# Designing a minibinder for a Pediococcus transposase

How can a small protein hold on to a surface that mixes greasy side chains, charges and exposed backbone? Nonpolar groups need partners of the right shape, while polar groups that give up water need new hydrogen bonds. Our target is a transposase family protein from Pediococcus acidilactici, possibly a single domain of it, and our binder has 86 residues. All structures and binding effects here are model predictions, so experiments might show something different.

Target sequence: MSTKTQLKTDNNISRTVITQDYVLKSDSNIKILKVLEESKTFRTIGKLAYRLTTCSYCHQHSMVKKGFRTVYIRDIPFNNKPVIIQLAKQRFLCCACHHSIIAQT

Starting binder: QKITEYDFKLLDYKLFKSDDGKYLEADLEVKDSNGNIRYYDLYLEFDGNDFRVLKSKVTDENGNPVKVFTTLFELLVRAIIIIINQ

Backbone model:
């Protein structure tokens, strides 16, 4: 893994990142699966999912995946076309206490 | 009714932002539709409405430069930032 020290050579750029420590960190739970260029829009298809086995409410190892909830997020335009992010968030259900959780970043 | 599909899989990413928020470096690990792993190193400028790619380098798993179609990079980086901030 290479060390990052600066983003750009401008004298006003001051952030230094020596290792994997940086302002925004990777979240491997986010997948971008495809981009669709339609006649009037760009649509980016994403997925937010991870493994979750322990319920935060009842503490049993009883969480299961239970489908997805899709949300639509407007982004700023690209090439004068609106951009919509279509994000599938993993749903989880506790089989013991029946609380449900939607995947979070 | 034209639809163009860009099929790929973002496996991992790292973002580095300048203190003034005008510049971003994005390191991306991407699997293309043929199963090839590509490492993208993108240097971007935010112009108030959009990200502009100032510099890009794309390599294979061995660090060898490869040429790829690059028009999607701004959309990828924008989507990551939006989803993180959900």
């Amino acid at each position: 893994m290479s060390t990052k020290t600066q983003l750009k050579t401008d004298n006003n750029i001051s952030r230094t990142v020596i290792t994997q420590d940086y302002v925004l960190k990777s979240d491997s739970n986010i997948k971008i699966l495809k981009v669709l260029e339609e006649s009037k829009t760009f649509r980016t298809i994403g997925k937010l999912a991870y493994r979750l086995t322990t319920c935060s409410y009842c503490h049993q190892h009883s969480m299961v995946k239970k489908g997805f909830r899709t949300v639509y997020i407007r982004d700023i335009p690209f090439n004068n076309k609106p951009v919509i992010i279509q994000l599938a968030k993993q749903r989880f259900l506790c089989c013991a206490c029946h609380h449900s959780i939607i995947a979070q970043t | 009714q034209k639809i163009t599909e860009y099929d790929f899989k973002l496996l991992d990413y790292k973002l580095f932002k300048s203190d003034d928020g005008k510049y971003l470096e994005a390191d991306l690990e991407v699997k293309d539709s043929n199963g090839n792993i590509r490492y993208y190193d993108l240097y971007l400028e935010f112009d108030g409405n959009d990200f502009r790619v100032l510099k890009s380098k794309v390599t294979d798993e061995n660090g060898n430069p490869v040429k790829v179609f690059t028009t999607l990079f701004e959309l990828l980086v924008r989507a990551i930032i939006i989803i993180i901030n959900q």

Every mutation is in the binder. Each design is compared with the working design, the best so far, which changes only when mutations are carried forward.

## Design 1

S18D + Q86D is predicted to impair binding. In the binder, loop residue Ser18 has no steady target contact, while terminal Gln86 rests against the target's Ile73. Added charge beside that nonpolar residue may be costly, but the variant has no reliable pose to check.

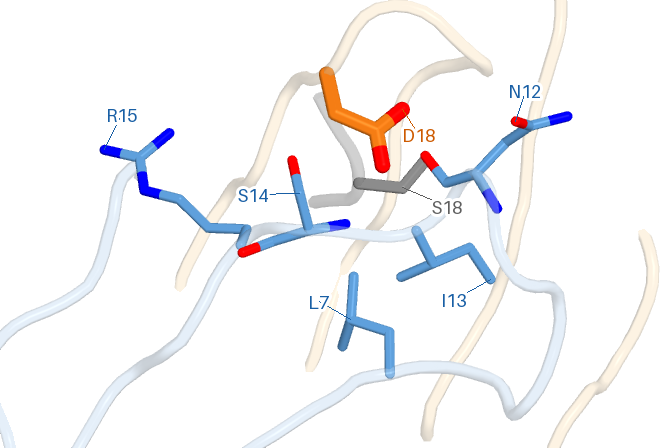
S18D overlaid on the earlier pose near the target's Asn12, Ile13 and Ser14, with the old side chain gray, the new one orange and target residues blue. Here and below, any dashes link polar atoms that lie close in one sampled model; the text counts only contacts that most of the models share.

## Design 2

F8T + A79Q is also predicted to impair binding. The binder's Phe8, in a loop, lies against the target's Ile32 and Val35, and its helical Ala79 meets the target's Thr44 and Ile85. Both replacements bring polar groups to largely nonpolar spots, a plausible penalty, although their placement is uncertain.

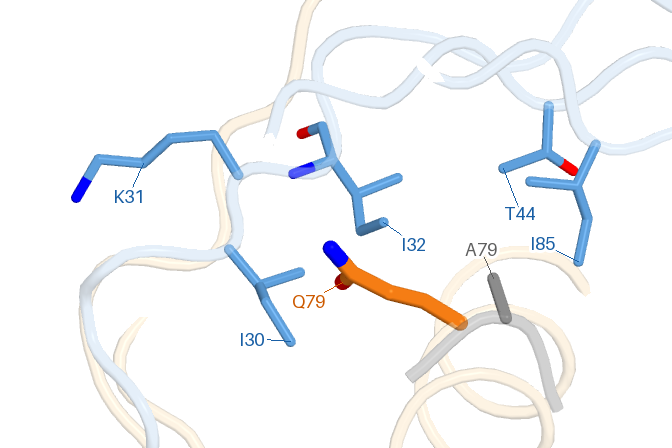
A79Q overlaid on the earlier pose, with the target's Ile32, Thr44 and Ile85.

## Design 3

With F8Y + L75A, predicted binding weakens. The binder's helical Leu75 nestles among the target's Phe42, Phe78 and Val83. Alanine could leave a gap there, while tyrosine adds a hydroxyl at position 8. No dependable pose emerges to test either idea.

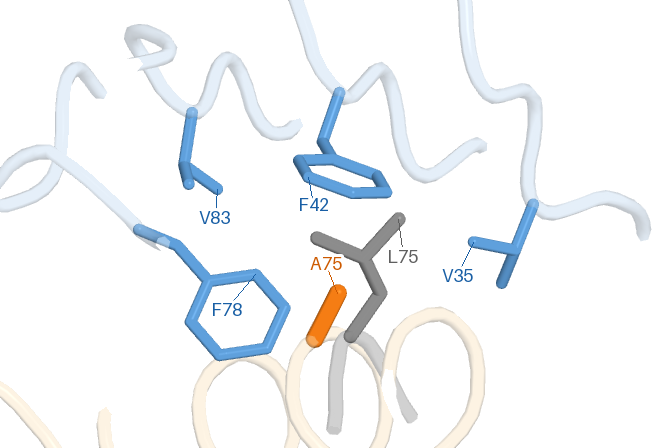
L75A with the target's Val35, Phe42, Phe78 and Val83.

## Design 4

The pair Y13K + E74M is expected to impair binding. Tyr13, in the binder's first strand, packs and hydrogen-bonds with the target's Ser26 and Asp27, and the binder's helical Glu74 touches the target's Phe78. Lysine near an acid and methionine near a ring sound reasonable, but the complex cannot be placed confidently. Losing the ring at position 13 may matter.

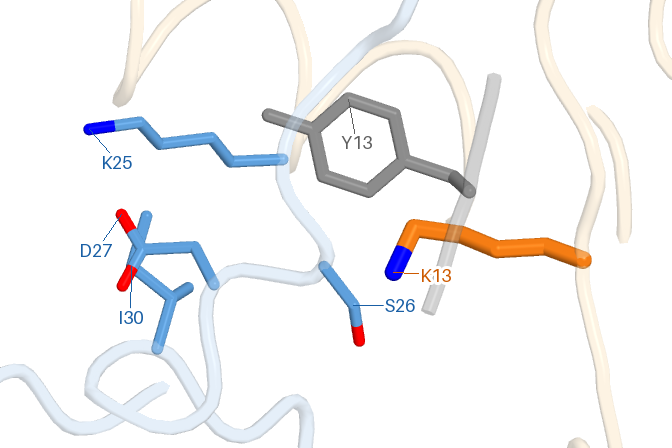
Y13K with the target's Lys25, Ser26, Asp27 and Ile30.

## Design 5

F8V + F46P is predicted to improve binding greatly. The binder's Val8 only grazes the target's Ile32, Leu33 and Lys34, giving up phenylalanine's packing. In the binder's third strand, Pro46 meets the target's Ile18, whereas Phe46 had no steady partner.

The pose shifts, and the binder's Leu15 and Ala79 lose contact with the target's Leu24 and Ile85, respectively. Smaller side chains may allow a better overall fit, but neither mutation can be credited alone. Both enter the working design.

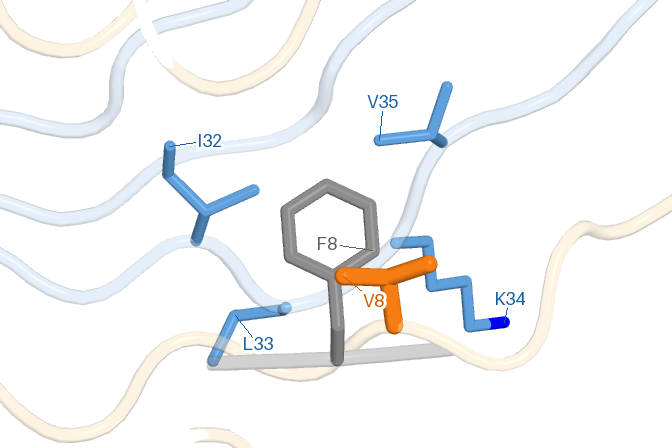
F8V with the target's Ile32, Leu33, Lys34 and Val35.

## Design 6

L10W + R78M is predicted to impair binding severely. The binder's strand residue Leu10 pairs its backbone with the target's Ile32 and packs against it. Its helical Arg78 forms a salt bridge with the target's Asp75 and hydrogen-bonds to the backbone of Ile76 and Pro77. Methionine cannot make these polar bonds, and tryptophan may crowd the strand, though the new pose is unresolved.

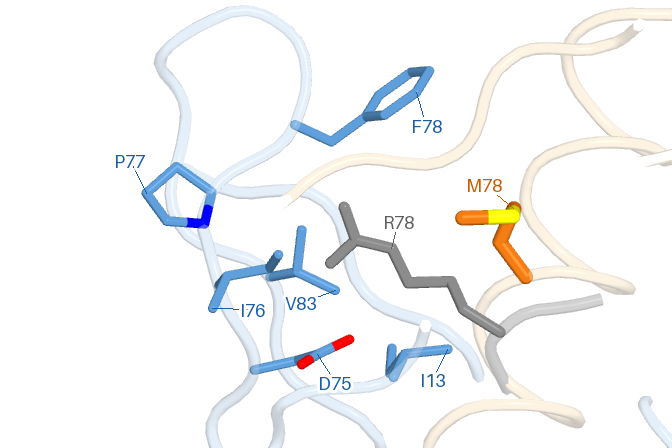
R78M overlaid on the earlier pose, with the target's Asp75, Ile76, Pro77 and Phe78.

## Design 7

For L10P + Q86L, the prediction is much weaker binding. The binder's Pro10 touches the target's Lys31 but loses the backbone bond to Ile32, consistent with proline having no amide hydrogen to donate. The binder's Leu86 keeps the target's Ile73 but loses Leu87, which Gln86 also reaches in the working design. The pose shifts too.

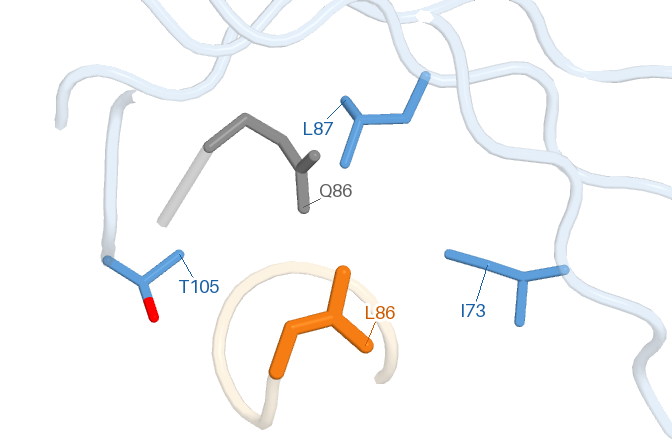
Q86L with the target's Ile73, Leu87 and Thr105, the old binder overlaid on the new pose.

## Design 8

L11M + Y13F is predicted to improve binding. In the binder's first strand, Met11 keeps leucine's backbone hydrogen bond to the target's Lys31 and adds packing, perhaps because its flexible chain suits lysine's hydrocarbon stem. The binder's Phe13 retains tyrosine's contacts with the target's Asp27 and Ile30, while gaining packing and a backbone hydrogen bond with Ser26. The hydroxyl therefore seems dispensable. Both mutations are carried forward.

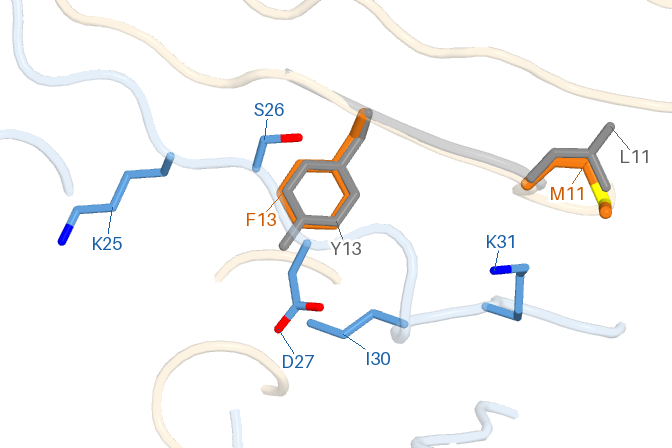
L11M + Y13F with the target's Ser26, Asp27, Ile30 and Lys31.

## Design 9

L75F + L76F is expected to impair binding sharply. On the binder's helix, Phe75 keeps the target's Phe42, Phe78 and Val83 as neighbors, and Phe76 adds the target's Val35 to Ile32. However, the pose moves, and binder residues 11 to 13 lose some packing. The larger rings may push the binder out of position.

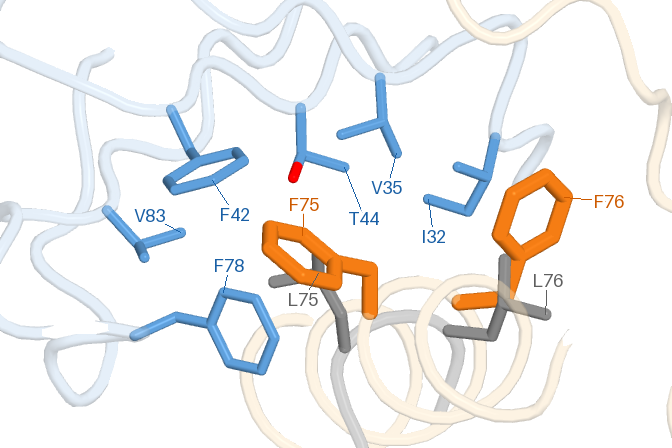
L75F + L76F with the target's Ile32, Val35, Phe42 and Phe78, the old binder overlaid on the new pose.

## Design 10

D12S + F13V brings a large predicted loss of binding. The binder's Asp12 hydrogen-bonds to the target's Ser28, whereas Ser12 merely brushes Asp27. The binder's Val13 keeps only the target's Asp27, losing Ser26 and Ile30. These shorter side chains may anchor the strand poorly: the pose shifts, and the binder's Leu10 loses its backbone pairing.

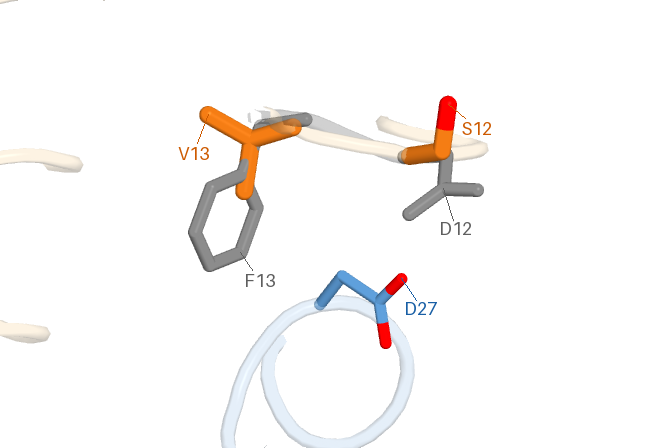
D12S + F13V with the target's Asp27, the old binder overlaid on the new pose.

## Design 11

F51Y + Q86D is predicted to impair binding greatly. Position 51, in the binder's fourth strand, has no steady target contact before or after. The binder's Asp86 keeps the target's Ile73 and trades Leu87 for a salt bridge with Lys89. That gain apparently cannot offset a shifted pose in which binder residues 9, 11 and 12 lose packing.

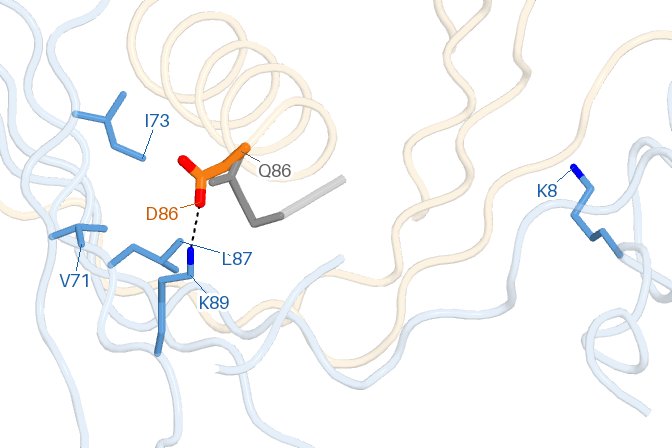
Q86D with the target's Ile73, Leu87 and Lys89.

## Design 12

With Y6Q + I83F, binding is predicted to be far weaker. The binder's loop residue Tyr6 packs and hydrogen-bonds with the target's Val35 and Glu37, while its helical Ile83 fits among the target's Ile30, Ile85 and Leu87. Removing one ring may cost packing and adding another may cause crowding, but there is no trustworthy pose to confirm this.

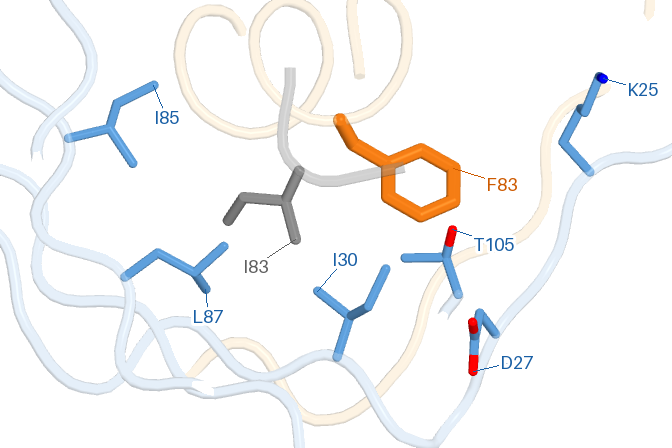
I83F overlaid on the earlier pose, with the target's Ile30, Ile85 and Leu87.

## Design 13

F16R + D19K is predicted to improve binding. The binder's strand residue Phe16 lies against the target's Leu24, whereas Arg16 only skims Tyr22, Val23 and Leu24. Binder loop position 19 has no steady contact either way, so the mutated residues' own contacts do not explain the gain.

The effect may be indirect, since the binder's Lys17 gains a hydrogen bond to the backbone of the target's Ile18, although some helix packing is lost. Both mutations join the working design.

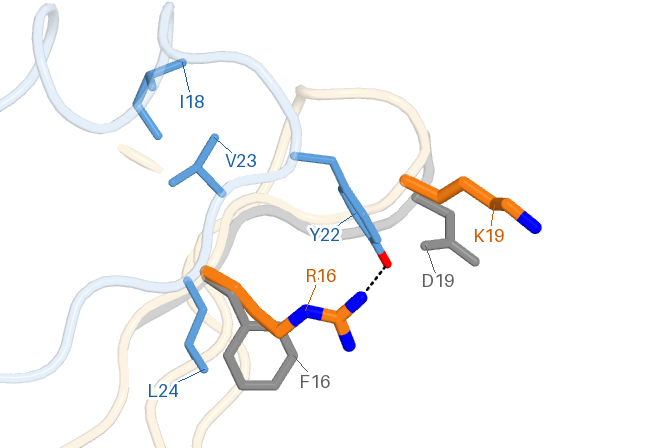
F16R + D19K with the target's Ile18, Tyr22, Val23 and Leu24.

## Design 14

T4E + I82R is expected to impair binding substantially. The binder's loop residue Glu4 keeps threonine's backbone pairing with the target's Glu37 but brings like charges together. On the binder's helix, Arg82 gains a salt bridge with the target's Asp75 and loses isoleucine's contact with Ile73. Repulsion and burial of charge beside the target's Ile13 and Ile85 could both contribute.

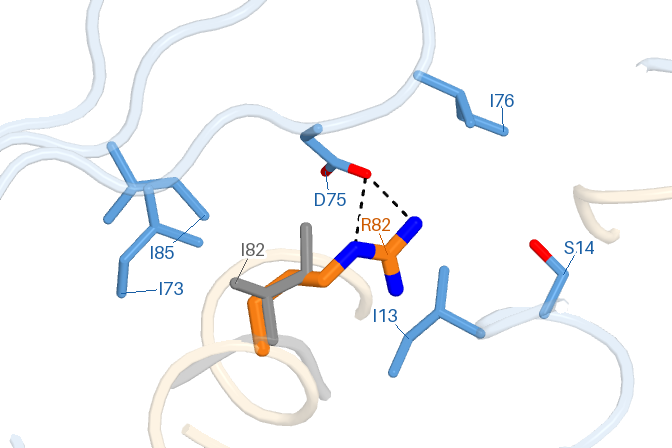
I82R with the target's Ile13, Ile73, Asp75 and Ile85.

## Design 15

K17R + L75F lowers predicted binding considerably. The binder's Lys17 hydrogen-bonds to the backbone of the target's Ile18, Thr19 and Gln20. Arginine keeps only the Gln20 bond and leans on Tyr22, suggesting that its broad, flat tip fits less well. The binder's Phe75 exchanges the target's Val35 for Phe42, and the binder's Met11 again loses its packing.

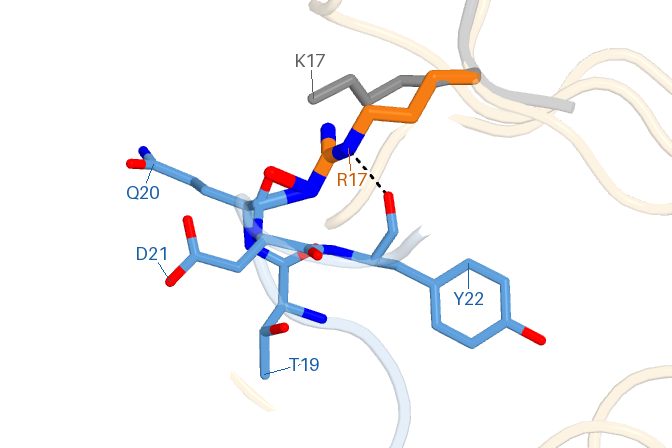
K17R with the target's Thr19, Gln20 and Tyr22, the old binder overlaid on the new pose.

## Design 16

R16F + P46K is predicted to impair binding markedly. The restored binder Phe16 packs against the target's Tyr22, Val23 and Leu24, but the binder's Lys46 loses proline's contact with the target's Ile18. In the shifted pose, the binder's Lys17 gains backbone pairing with the target's Val23 but loses its bonds to Ile18 and Gln20. This suggests that the region around the target's Ile18 matters more than extra ring packing.

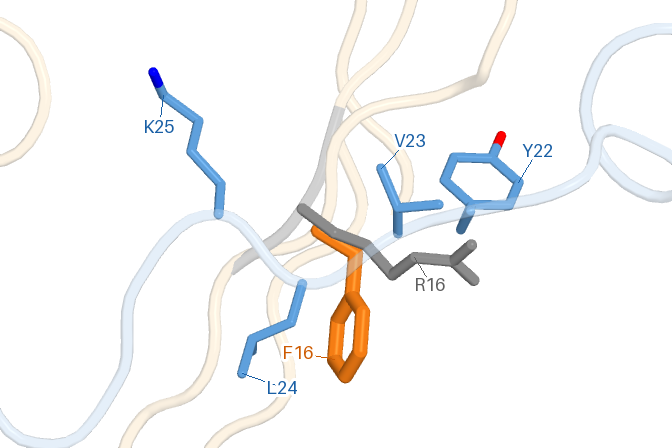
R16F with the target's Tyr22, Val23 and Leu24, the old binder overlaid on the new pose.

## Design 17

For Y6L + L15E, a steep fall in binding is predicted. The binder's Leu6 makes only glancing contact, losing tyrosine's bonds to the target's Val35 and Glu37. The binder's strand residue Glu15 loses leucine's backbone pairing with the target's Lys25. As the pose shifts, the binder's Thr4 also unpairs, suggesting that side chains help keep these backbones aligned.

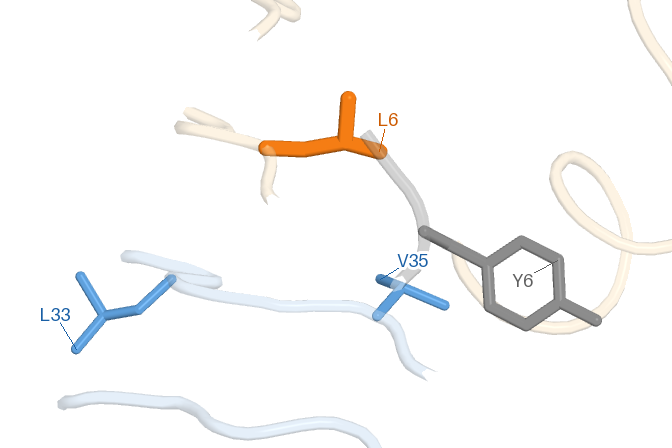
Y6L with the target's Leu33 and Val35, the old binder overlaid on the new pose.

## Design 18

T4Y + F13E is predicted to impair binding strongly. The binder's Tyr4 keeps the backbone bond to the target's Glu37 and packs against it, but the binder's Tyr6 loses that partner as the pose moves. The binder's Glu13 gives up the ring's contacts, scarcely reaching the target's Ile30 and Lys31. An acid may be poorly suited to a site beside the target's Asp27.

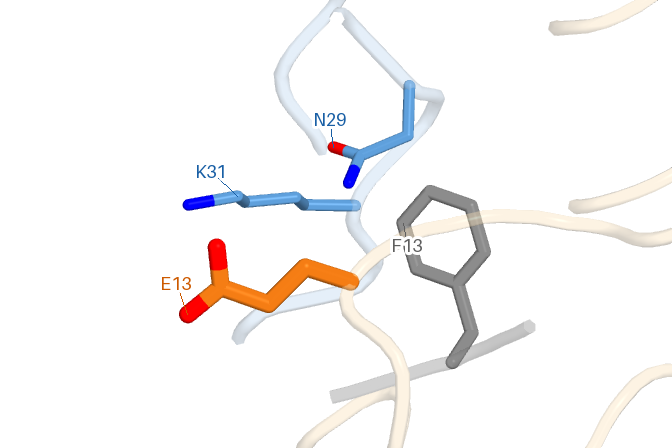
F13E with the target's Asn29 and Lys31, the old binder overlaid on the new pose.

## What the predictions favor

The best overall is design 13, carrying F8V + L11M + Y13F + F16R + D19K + F46P. It is predicted to bind far better than the starting binder, with a confidently modelled interface.

Final binder: QKITEYDVKLMDFKLRKSKDGKYLEADLEVKDSNGNIRYYDLYLEPDGNDFRVLKSKVTDENGNPVKVFTTLFELLVRAIIIIINQ

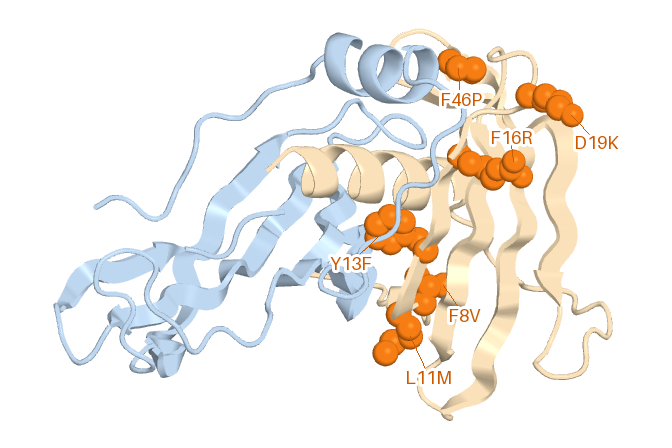
The final complex, with the target pale blue, the binder pale orange and side chains that differ from the start as orange spheres.

Because mutations come in pairs, preferences at single positions remain inferences. The predictions favor an extended binder segment whose Thr4, Tyr6, Leu10 and Leu15 pair with the backbone of the target's Glu37, Val35, Ile32 and Lys25, respectively. Along it, they favor aromatic rings at binder positions 6 and 13, valine at 8, methionine at 11 and a hydrogen-bonding aspartate at 12. Near the target's Ile18, they favor the binder's Lys17 and compact Pro46, with Arg16 and Lys19 alongside.

On the binder's helix, the preference is for aliphatic side chains: leucine at 75 and 76, alanine at 79, and isoleucine at 82 and 83. The binder's Arg78 supplies the charge for the target's Asp75, and its neutral Gln86 covers the target's Ile73 and Leu87.

The predictions argue against bulkier rings on that helix, proline at binder position 10, and acids next to the target's Asp27 or Glu37. They also disfavor gaining a local contact or salt bridge at the expense of the strand's alignment.